# Side-chain substitutions in a minibinder against an archaeal adenylate kinase

The target was a putative adenylate kinase from Archaea, possibly one domain of the full protein. Its site comprised an exposed strand edge, a neighbouring helix bearing hydrophobic and acidic side chains, and the C-terminal segment. A 68-residue minibinder covered this surface with two helices, two strands and a short tail. Every structure and every verdict on binding came from computation, not measurement.

Target sequence: MPERQIIAVTGTPGVGKSSFARELAKKLNAKLLDLNEVIEESKIYSSDENGTKVTATEDLREEFKQVISGESQDIVVDGLLSHLLAPNQVTHVVVLRTNPEVLRERLSSREYHNEKLEDNLEAEALGVILSEAIGIHGVEKIYEIDTTDKPTSESVKLFEKALKDELPLEPGDIDWLEEFF

Starting binder: MSELRIEAFRRSRIFRLYLRPYRKGSSNNPEEFKEVFEEFIEALREYSKGKYPVFVDRDDNKVYFDDF

Computed backbone of the complex, before any changes:
């Protein structure tokens, strides 16, 4: 059985994926892999007629396999699509969550069109990323962490406790749906 | 609010009501969670295509996304 940890960090834009992944990788002495850069540099996507990018899930998974070939370190995978890796490619899936009103403030400094901002908040409220992760990995690999009023170091400490079986962080306790409507 | 948006939100609420009992092993009918989950995923698929930052089309095994 492989003992290497391969930890996917995902969540709606603005939840703090990169800060969390970077600090976690440092704490674990793990390789930090930016999946967005992998996809962009490998050109494994195409654009459809509306400019939306499209990749086959199998191509993403094959490219990841190639990129980590020969690597024996633990790996922290940072990226919007990291939860789409195959069940046998990851050991943990961390889904970061942020209250949509806090997320609105974090995202307001980005150059988003208002419609895109609202779509991102709605996706967080609906639990789109969480539902995709559960569909691929089942509930047992999922660790849900609320970043709303929490510095990155605190969120990382919570996950470190989960890695030691000291804290479950099971999905289902974070729900913004009623207050978003 | 469109009919599809209303259905997606309704199904999300139902999914979340079933998720906690399922993962704690306290659900009286764990197969019902799987049905509720699939209904939620289908509602999202019908509503969200081309809209959210990530969309996974399970019929063709493709993922659609706007940003890196």
């Amino acid at each position: 059985m492989p003992e290497r940890q391969i930890i996917a960090v995902t969540g709606t834009p603005g939840v703090g994926k990169s800060s969390f992944a970077r600090e976690l990788a440092k704490k674990l002495n793990a390789k930090l892999l930016d999946l967005n850069e992998v996809i962009e540099e490998s050109k494994i996507y195409s654009s459809d007629e509306n400019g939306t990018k499209v990749t086959a899930t199998e191509d993403l998974r094959e490219e990841f396999k190639q990129v980590i070939s020969g690597e024996s370190q633990d790996i922290v995978v940072d990226g919007l699509l990291s939860h789409l890796l195959a069940p046998n490619q990851v050991t943990h899936v961390v889904v970061l969550r942020t209250n949509p009103e806090v997320l609105r403030e974090r995202l307001s400094s980005r150059e988003y069109h208002n419609e895109k901002l609202e779509d991102n908040l709605e996706a967080e409220a609906l639990g789109v990323i969480l539902s995709e992760a559960i569909g691929i990995h089942g509930v047992e690999k999922i660790y849900e962490i609320d970043t709303t009023d929490k510095p990155t170091s605190e969120s990382v400490k919570l996950f470190e406790k989960a890695l030691k079986d000291e804290l479950p962080l099971e999905p289902g306790d974070i729900d913004w749906l009623e207050e978003f409507f | 609010m469109s009919e599809l948006r209303i259905e997606a939100f309704r199904r999300s609420r139902i999914f979340r009501l079933y998720l906690r009992p399922y993962r704690k092993g306290s659900s009286n009918n764990p197969e019902e969670f799987k049905e509720v989950f699939e209904e939620f995923i289908e509602a999202l698929r019908e509503y969200s295509k081309g809209k959210y930052p990530v969309f996974v089309d399970r019929d063709d095994n493709k993922v659609y996304f706007d940003d890196f």

Each variant was built on the running best and compared with it. Residues belong to the binder unless marked as the target's.

## The strands and the second helix

Phe65Leu ranked about the same as the starting design and was not kept. Leucine, on the second strand, retained the backbone hydrogen bond with target Lys53 and the packing against target Lys53, Thr55 and Leu81. It also reached target Tyr45, while Pro53 lost target Pro13. An aromatic ring appeared unnecessary here.

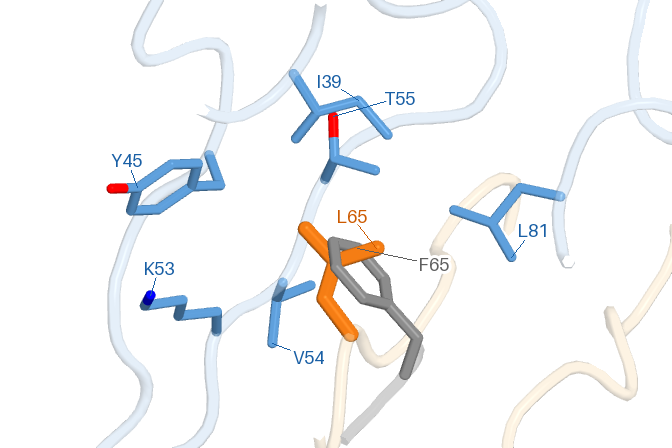
Phe65Leu, with the old side chain in gray, the new one in orange, and target residues including Tyr45, Lys53, Thr55 and Leu81 in blue. Dashes in these pictures mark polar contacts in a single prediction; only those that persist from model to model count as bonds in the text.

Phe37Met with Phe65Met also left predicted binding essentially unchanged, and neither was retained. On the second helix, Met37 stayed against target Ser131 and Ile134 but lost Gly135. Met65 preserved the strand pairing and added target Ile39, suggesting that a flexible hydrophobic chain could stand in for either ring.

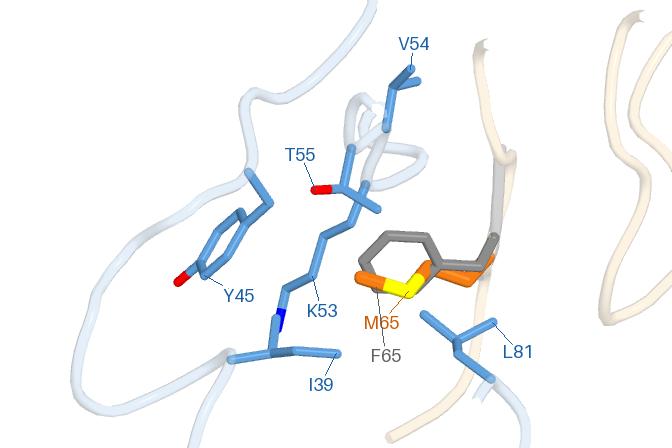
Phe65Met among target Ile39, Lys53, Thr55 and Leu81.

Phe55Tyr was expected neither to help nor to hurt, so the starting design remained the running best. Both rings at this first-strand position only grazed target Glu132, and the added hydroxyl found no steady partner on the target.

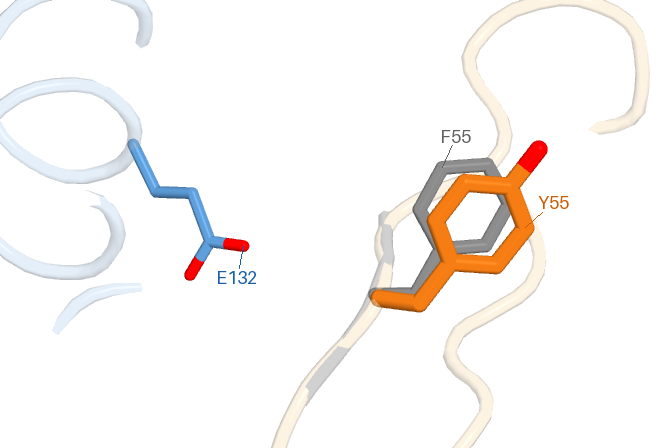
Phe55Tyr beside target Glu132.

## The helices and the tail

Ser12Tyr with Asp59Glu was predicted to strengthen binding and became the running best. On the first helix, serine had hydrogen-bonded to the backbone of target Leu126. Tyrosine instead lay against that leucine, kept contact with target Leu177 and hydrogen-bonded to target Asp175. Loop residue 59 had no lasting target contact in either form, so the larger ring was the likelier contributor, although it was not tested alone.

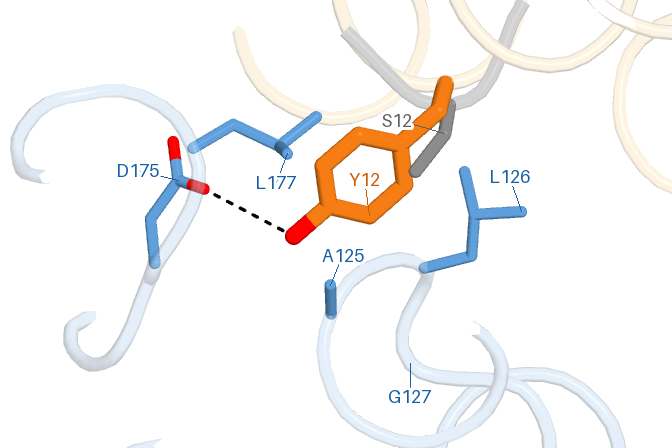
Ser12Tyr with target Leu126, Asp175 and Leu177.

The variant combining Phe37Tyr and Tyr47Leu ranked worse and was dropped. Tyr37 gained a hydrogen bond to the backbone of target Ser131 but lost Ile134. Further along the second helix, Leu47 gave up tyrosine's hydrogen bond and packing with target Glu122. Tyr12 also exchanged its bond to target Asp175 for one to the Ile174 backbone. The decline could not be assigned to a single change.

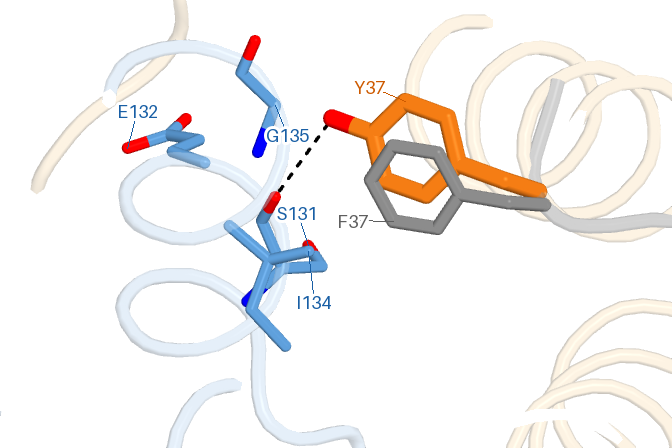
Phe37Tyr beside target Ser131, Ile134 and Gly135.

Phe9Val and Arg16Leu together were expected to help, and both first-helix substitutions were carried forward. Val9 touched target Phe181 in place of Glu122, Leu126 and Leu177. Leu16 still rested against target Gly172 and Asp175, without arginine's salt bridge or hydrogen bonds to the target backbone. The arginine had also sat near target Arg97, so relief of charge repulsion may have outweighed these losses and that of Tyr12's bond to target Asp175.

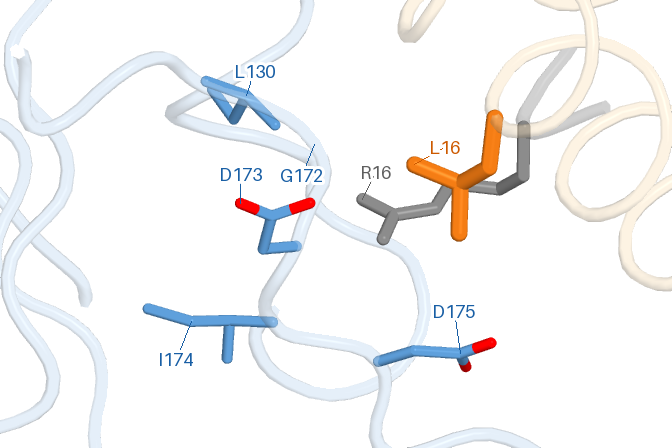
Arg16Leu with target Gly172, Ile174 and Asp175.

Tyr47Leu paired with Phe68Ser ranked better, giving a new running best. Leu47 again lost the hydrogen bond to target Glu122. At the tail's end, Phe68 had lain against target Asn36, Ile39, Glu40, Tyr45 and Lys53. Ser68 instead hydrogen-bonded to target Lys116 and, through its backbone, to target Arg110 and Tyr112. This polar anchorage plausibly compensated for the lost packing, though neither substitution was isolated.

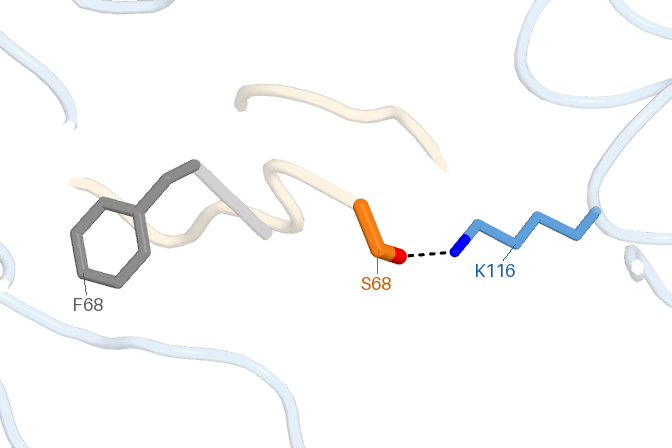
Phe68Ser near target Lys116, with the old binder laid onto the new pose.

## The central loop and its flanking helix and strands

Val54Lys with Lys62Tyr was predicted to weaken binding and was discarded. On the first strand, valine had packed against target Leu80, Leu81 and Glu132, whereas lysine held no stable contact. The adjacent Tyr52 and Pro53 lost contacts too, while residue 62 touched target Val54 in both forms. A charged side chain probably suited the leucine patch poorly.

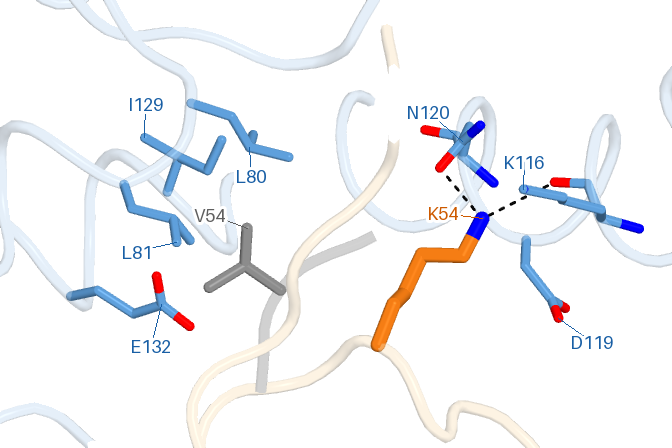
Val54Lys with target residues including Leu80, Leu81 and Glu132.

Combining Tyr52Ile and Phe65Trp was expected to hurt, and the running best stood. In the central loop, Tyr52 had contacted target Asp119, Glu122, Ala123 and Val128 and hydrogen-bonded to Glu122; isoleucine merely brushed Asp119. Trp65 maintained the strand pairing and added a hydrogen bond to target Thr55, which made the missing tyrosine the more likely cause.

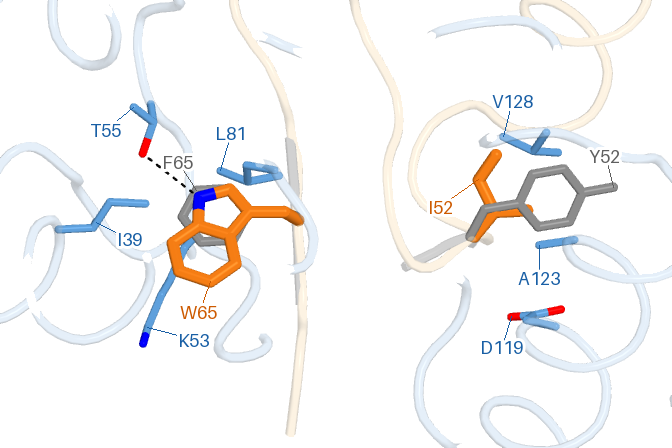
Phe65Trp and Tyr52Ile with target residues including Lys53, Thr55, Asp119 and Val128.

Phe37Tyr with Val56Ile made no appreciable difference to the ranking and was set aside. Tyr37 again traded target Ile134 for a hydrogen bond to the Ser131 backbone. On the first strand, Ile56 met target Leu84 and Glu132 just as valine had, so its extra carbon brought no new partner.

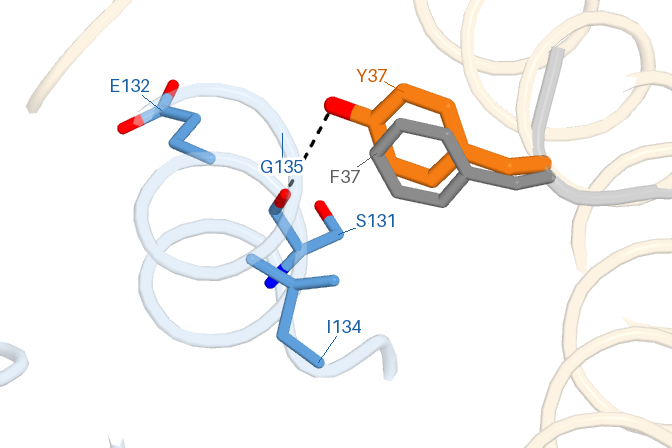
Phe37Tyr with target Ser131, Glu132, Ile134 and Gly135.

Leu44Ala with Pro53Leu ranked far worse and was rejected. Shortening residue 44 removed the second helix's hydrophobic contact with target Leu126 and Val128. Leu53 kept target Pro13 and Ala123 but lost Asn120, and a new salt bridge from Arg45 to target Glu132 did not make up the difference. A gap in the packing, a loop loosened by the loss of proline, or both could have explained the large decline.

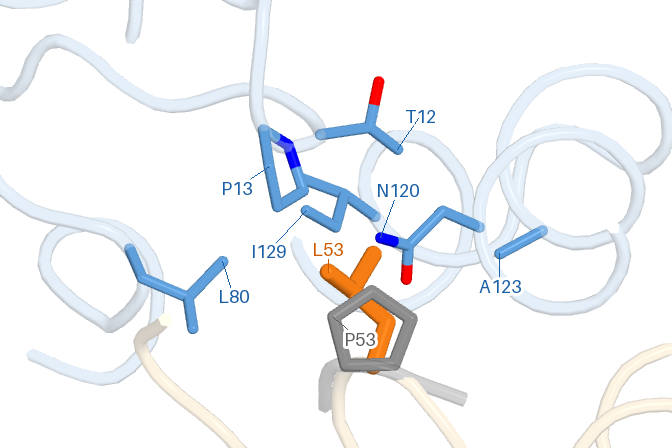
Pro53Leu among target Pro13, Asn120 and Ala123.

## The tail and the second strand

Asp67Tyr left predicted binding about level and was not adopted. The tail's aspartate had formed a salt bridge with target Lys53. Tyrosine replaced it with packing against target Asn36, Ile39, Glu40 and Leu80, plus hydrogen bonds to Glu40 and the Asn36 backbone. The contacts did not explain why this broader footprint brought no gain.

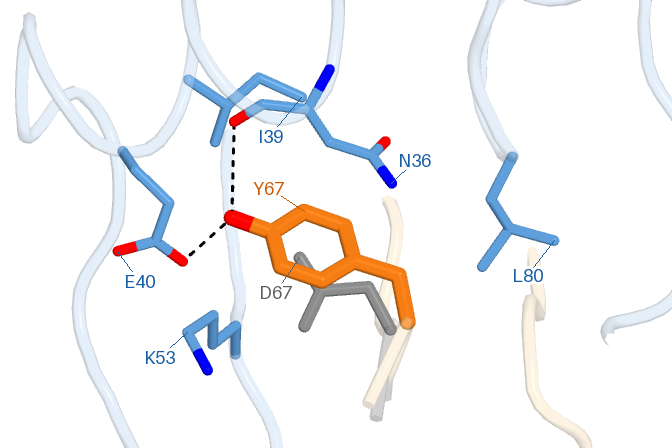
Asp67Tyr with target Asn36, Ile39, Glu40, Lys53 and Leu80.

Tyr22Met with Phe65Tyr ranked alongside the running best, which stayed in place. Met22, on the first helix, only skimmed target Val139, although Leu19 now reached that residue. Tyr65 kept the backbone pairing and exchanged target Ile39 for Leu80, consistent with a position that tolerated several sizeable, largely hydrophobic side chains.

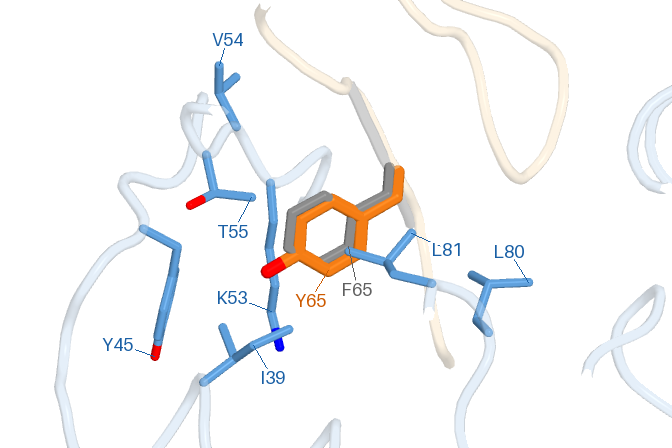
Phe65Tyr among target Ile39, Lys53, Thr55, Leu80 and Leu81.

## Contacts along the target helix

Phe37His was predicted to strengthen binding and entered the running best. Phenylalanine had simply packed against target Ser131, Ile134 and Gly135. Histidine hydrogen-bonded to both the side chain and the backbone of Ser131 while still touching Ile134. That combination probably explained the gain, since methionine had offered packing alone and tyrosine had bonded to the backbone at the expense of Ile134.

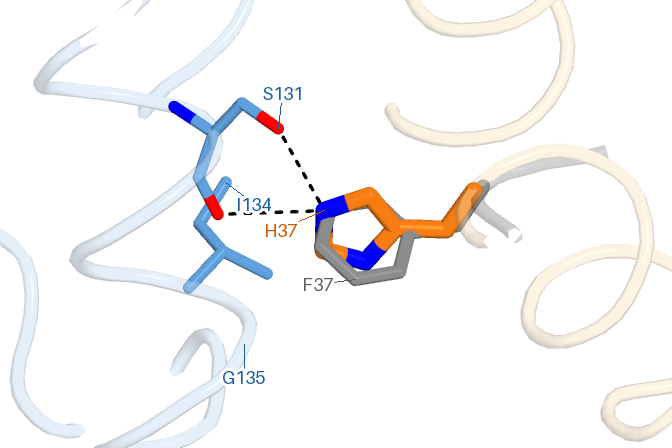
Phe37His beside target Ser131, Ile134 and Gly135.

Tyr52Glu with Val56Lys ranked worse and was not kept. Glu52 lost the ring's packing and hydrogen bond, and Lys56 no longer held target Leu84 or Glu132. The binder shifted on the target, with Pro53 losing its contacts and Lys51 gaining a salt bridge to target Glu122. Lost packing was a likely cause, perhaps compounded by repulsion between Glu52 and target Asp119 and Glu122.

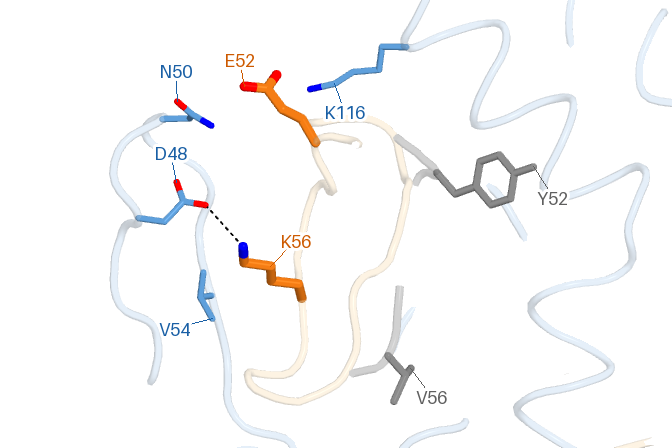
Tyr52Glu and Val56Lys with target Asp48, Asn50, Val54 and Lys116, the old binder laid onto the new pose.

## The whole interface

The best design overall carried Phe9Val, Ser12Tyr, Arg16Leu, Phe37His, Tyr47Leu, Asp59Glu and Phe68Ser. It ranked far better than the starting design, and its interface was predicted with confidence.

Final binder: MSELRIEAVRRYRIFLLYLRPYRKGSSNNPEEFKEVHEEFIEALRELSKGKYPVFVDREDNKVYFDDS

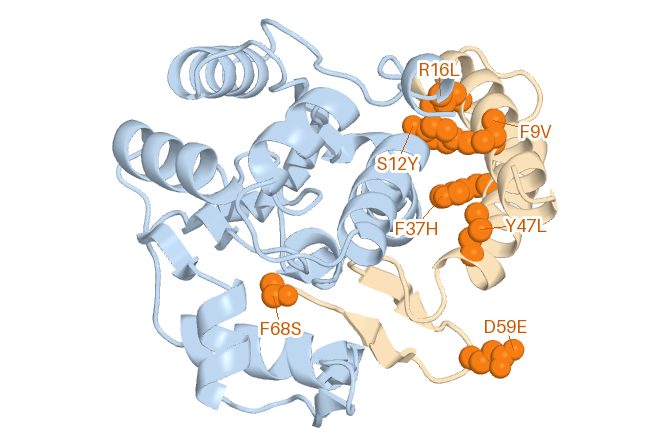
The final complex, with the target in pale blue, the binder in pale orange and the side chains that differ from the start as orange spheres.

The predictions favored a largely hydrophobic centre: Leu44 against target Leu126 and Val128, Tyr52 and Pro53 in the loop, and branched nonpolar side chains at 54 and 56 against target Leu81 and Leu84. Beside it, the backbone of residues 61, 63 and 65 paired with the target strand, and position 65 accepted phenylalanine, leucine, methionine or tyrosine.

At position 37, they favored histidine, a compact polar ring that bonded to target Ser131 without leaving Ile134; this was the only gain traced to a single substitution. Paired substitutions pointed less firmly to valine at 9, tyrosine at 12, an uncharged hydrophobic residue at 16 and a small polar residue at 68. On the same paired evidence, the predictions disfavored lysine at 54 or 56, removal of the ring at 52, and shortening Leu44 while replacing Pro53.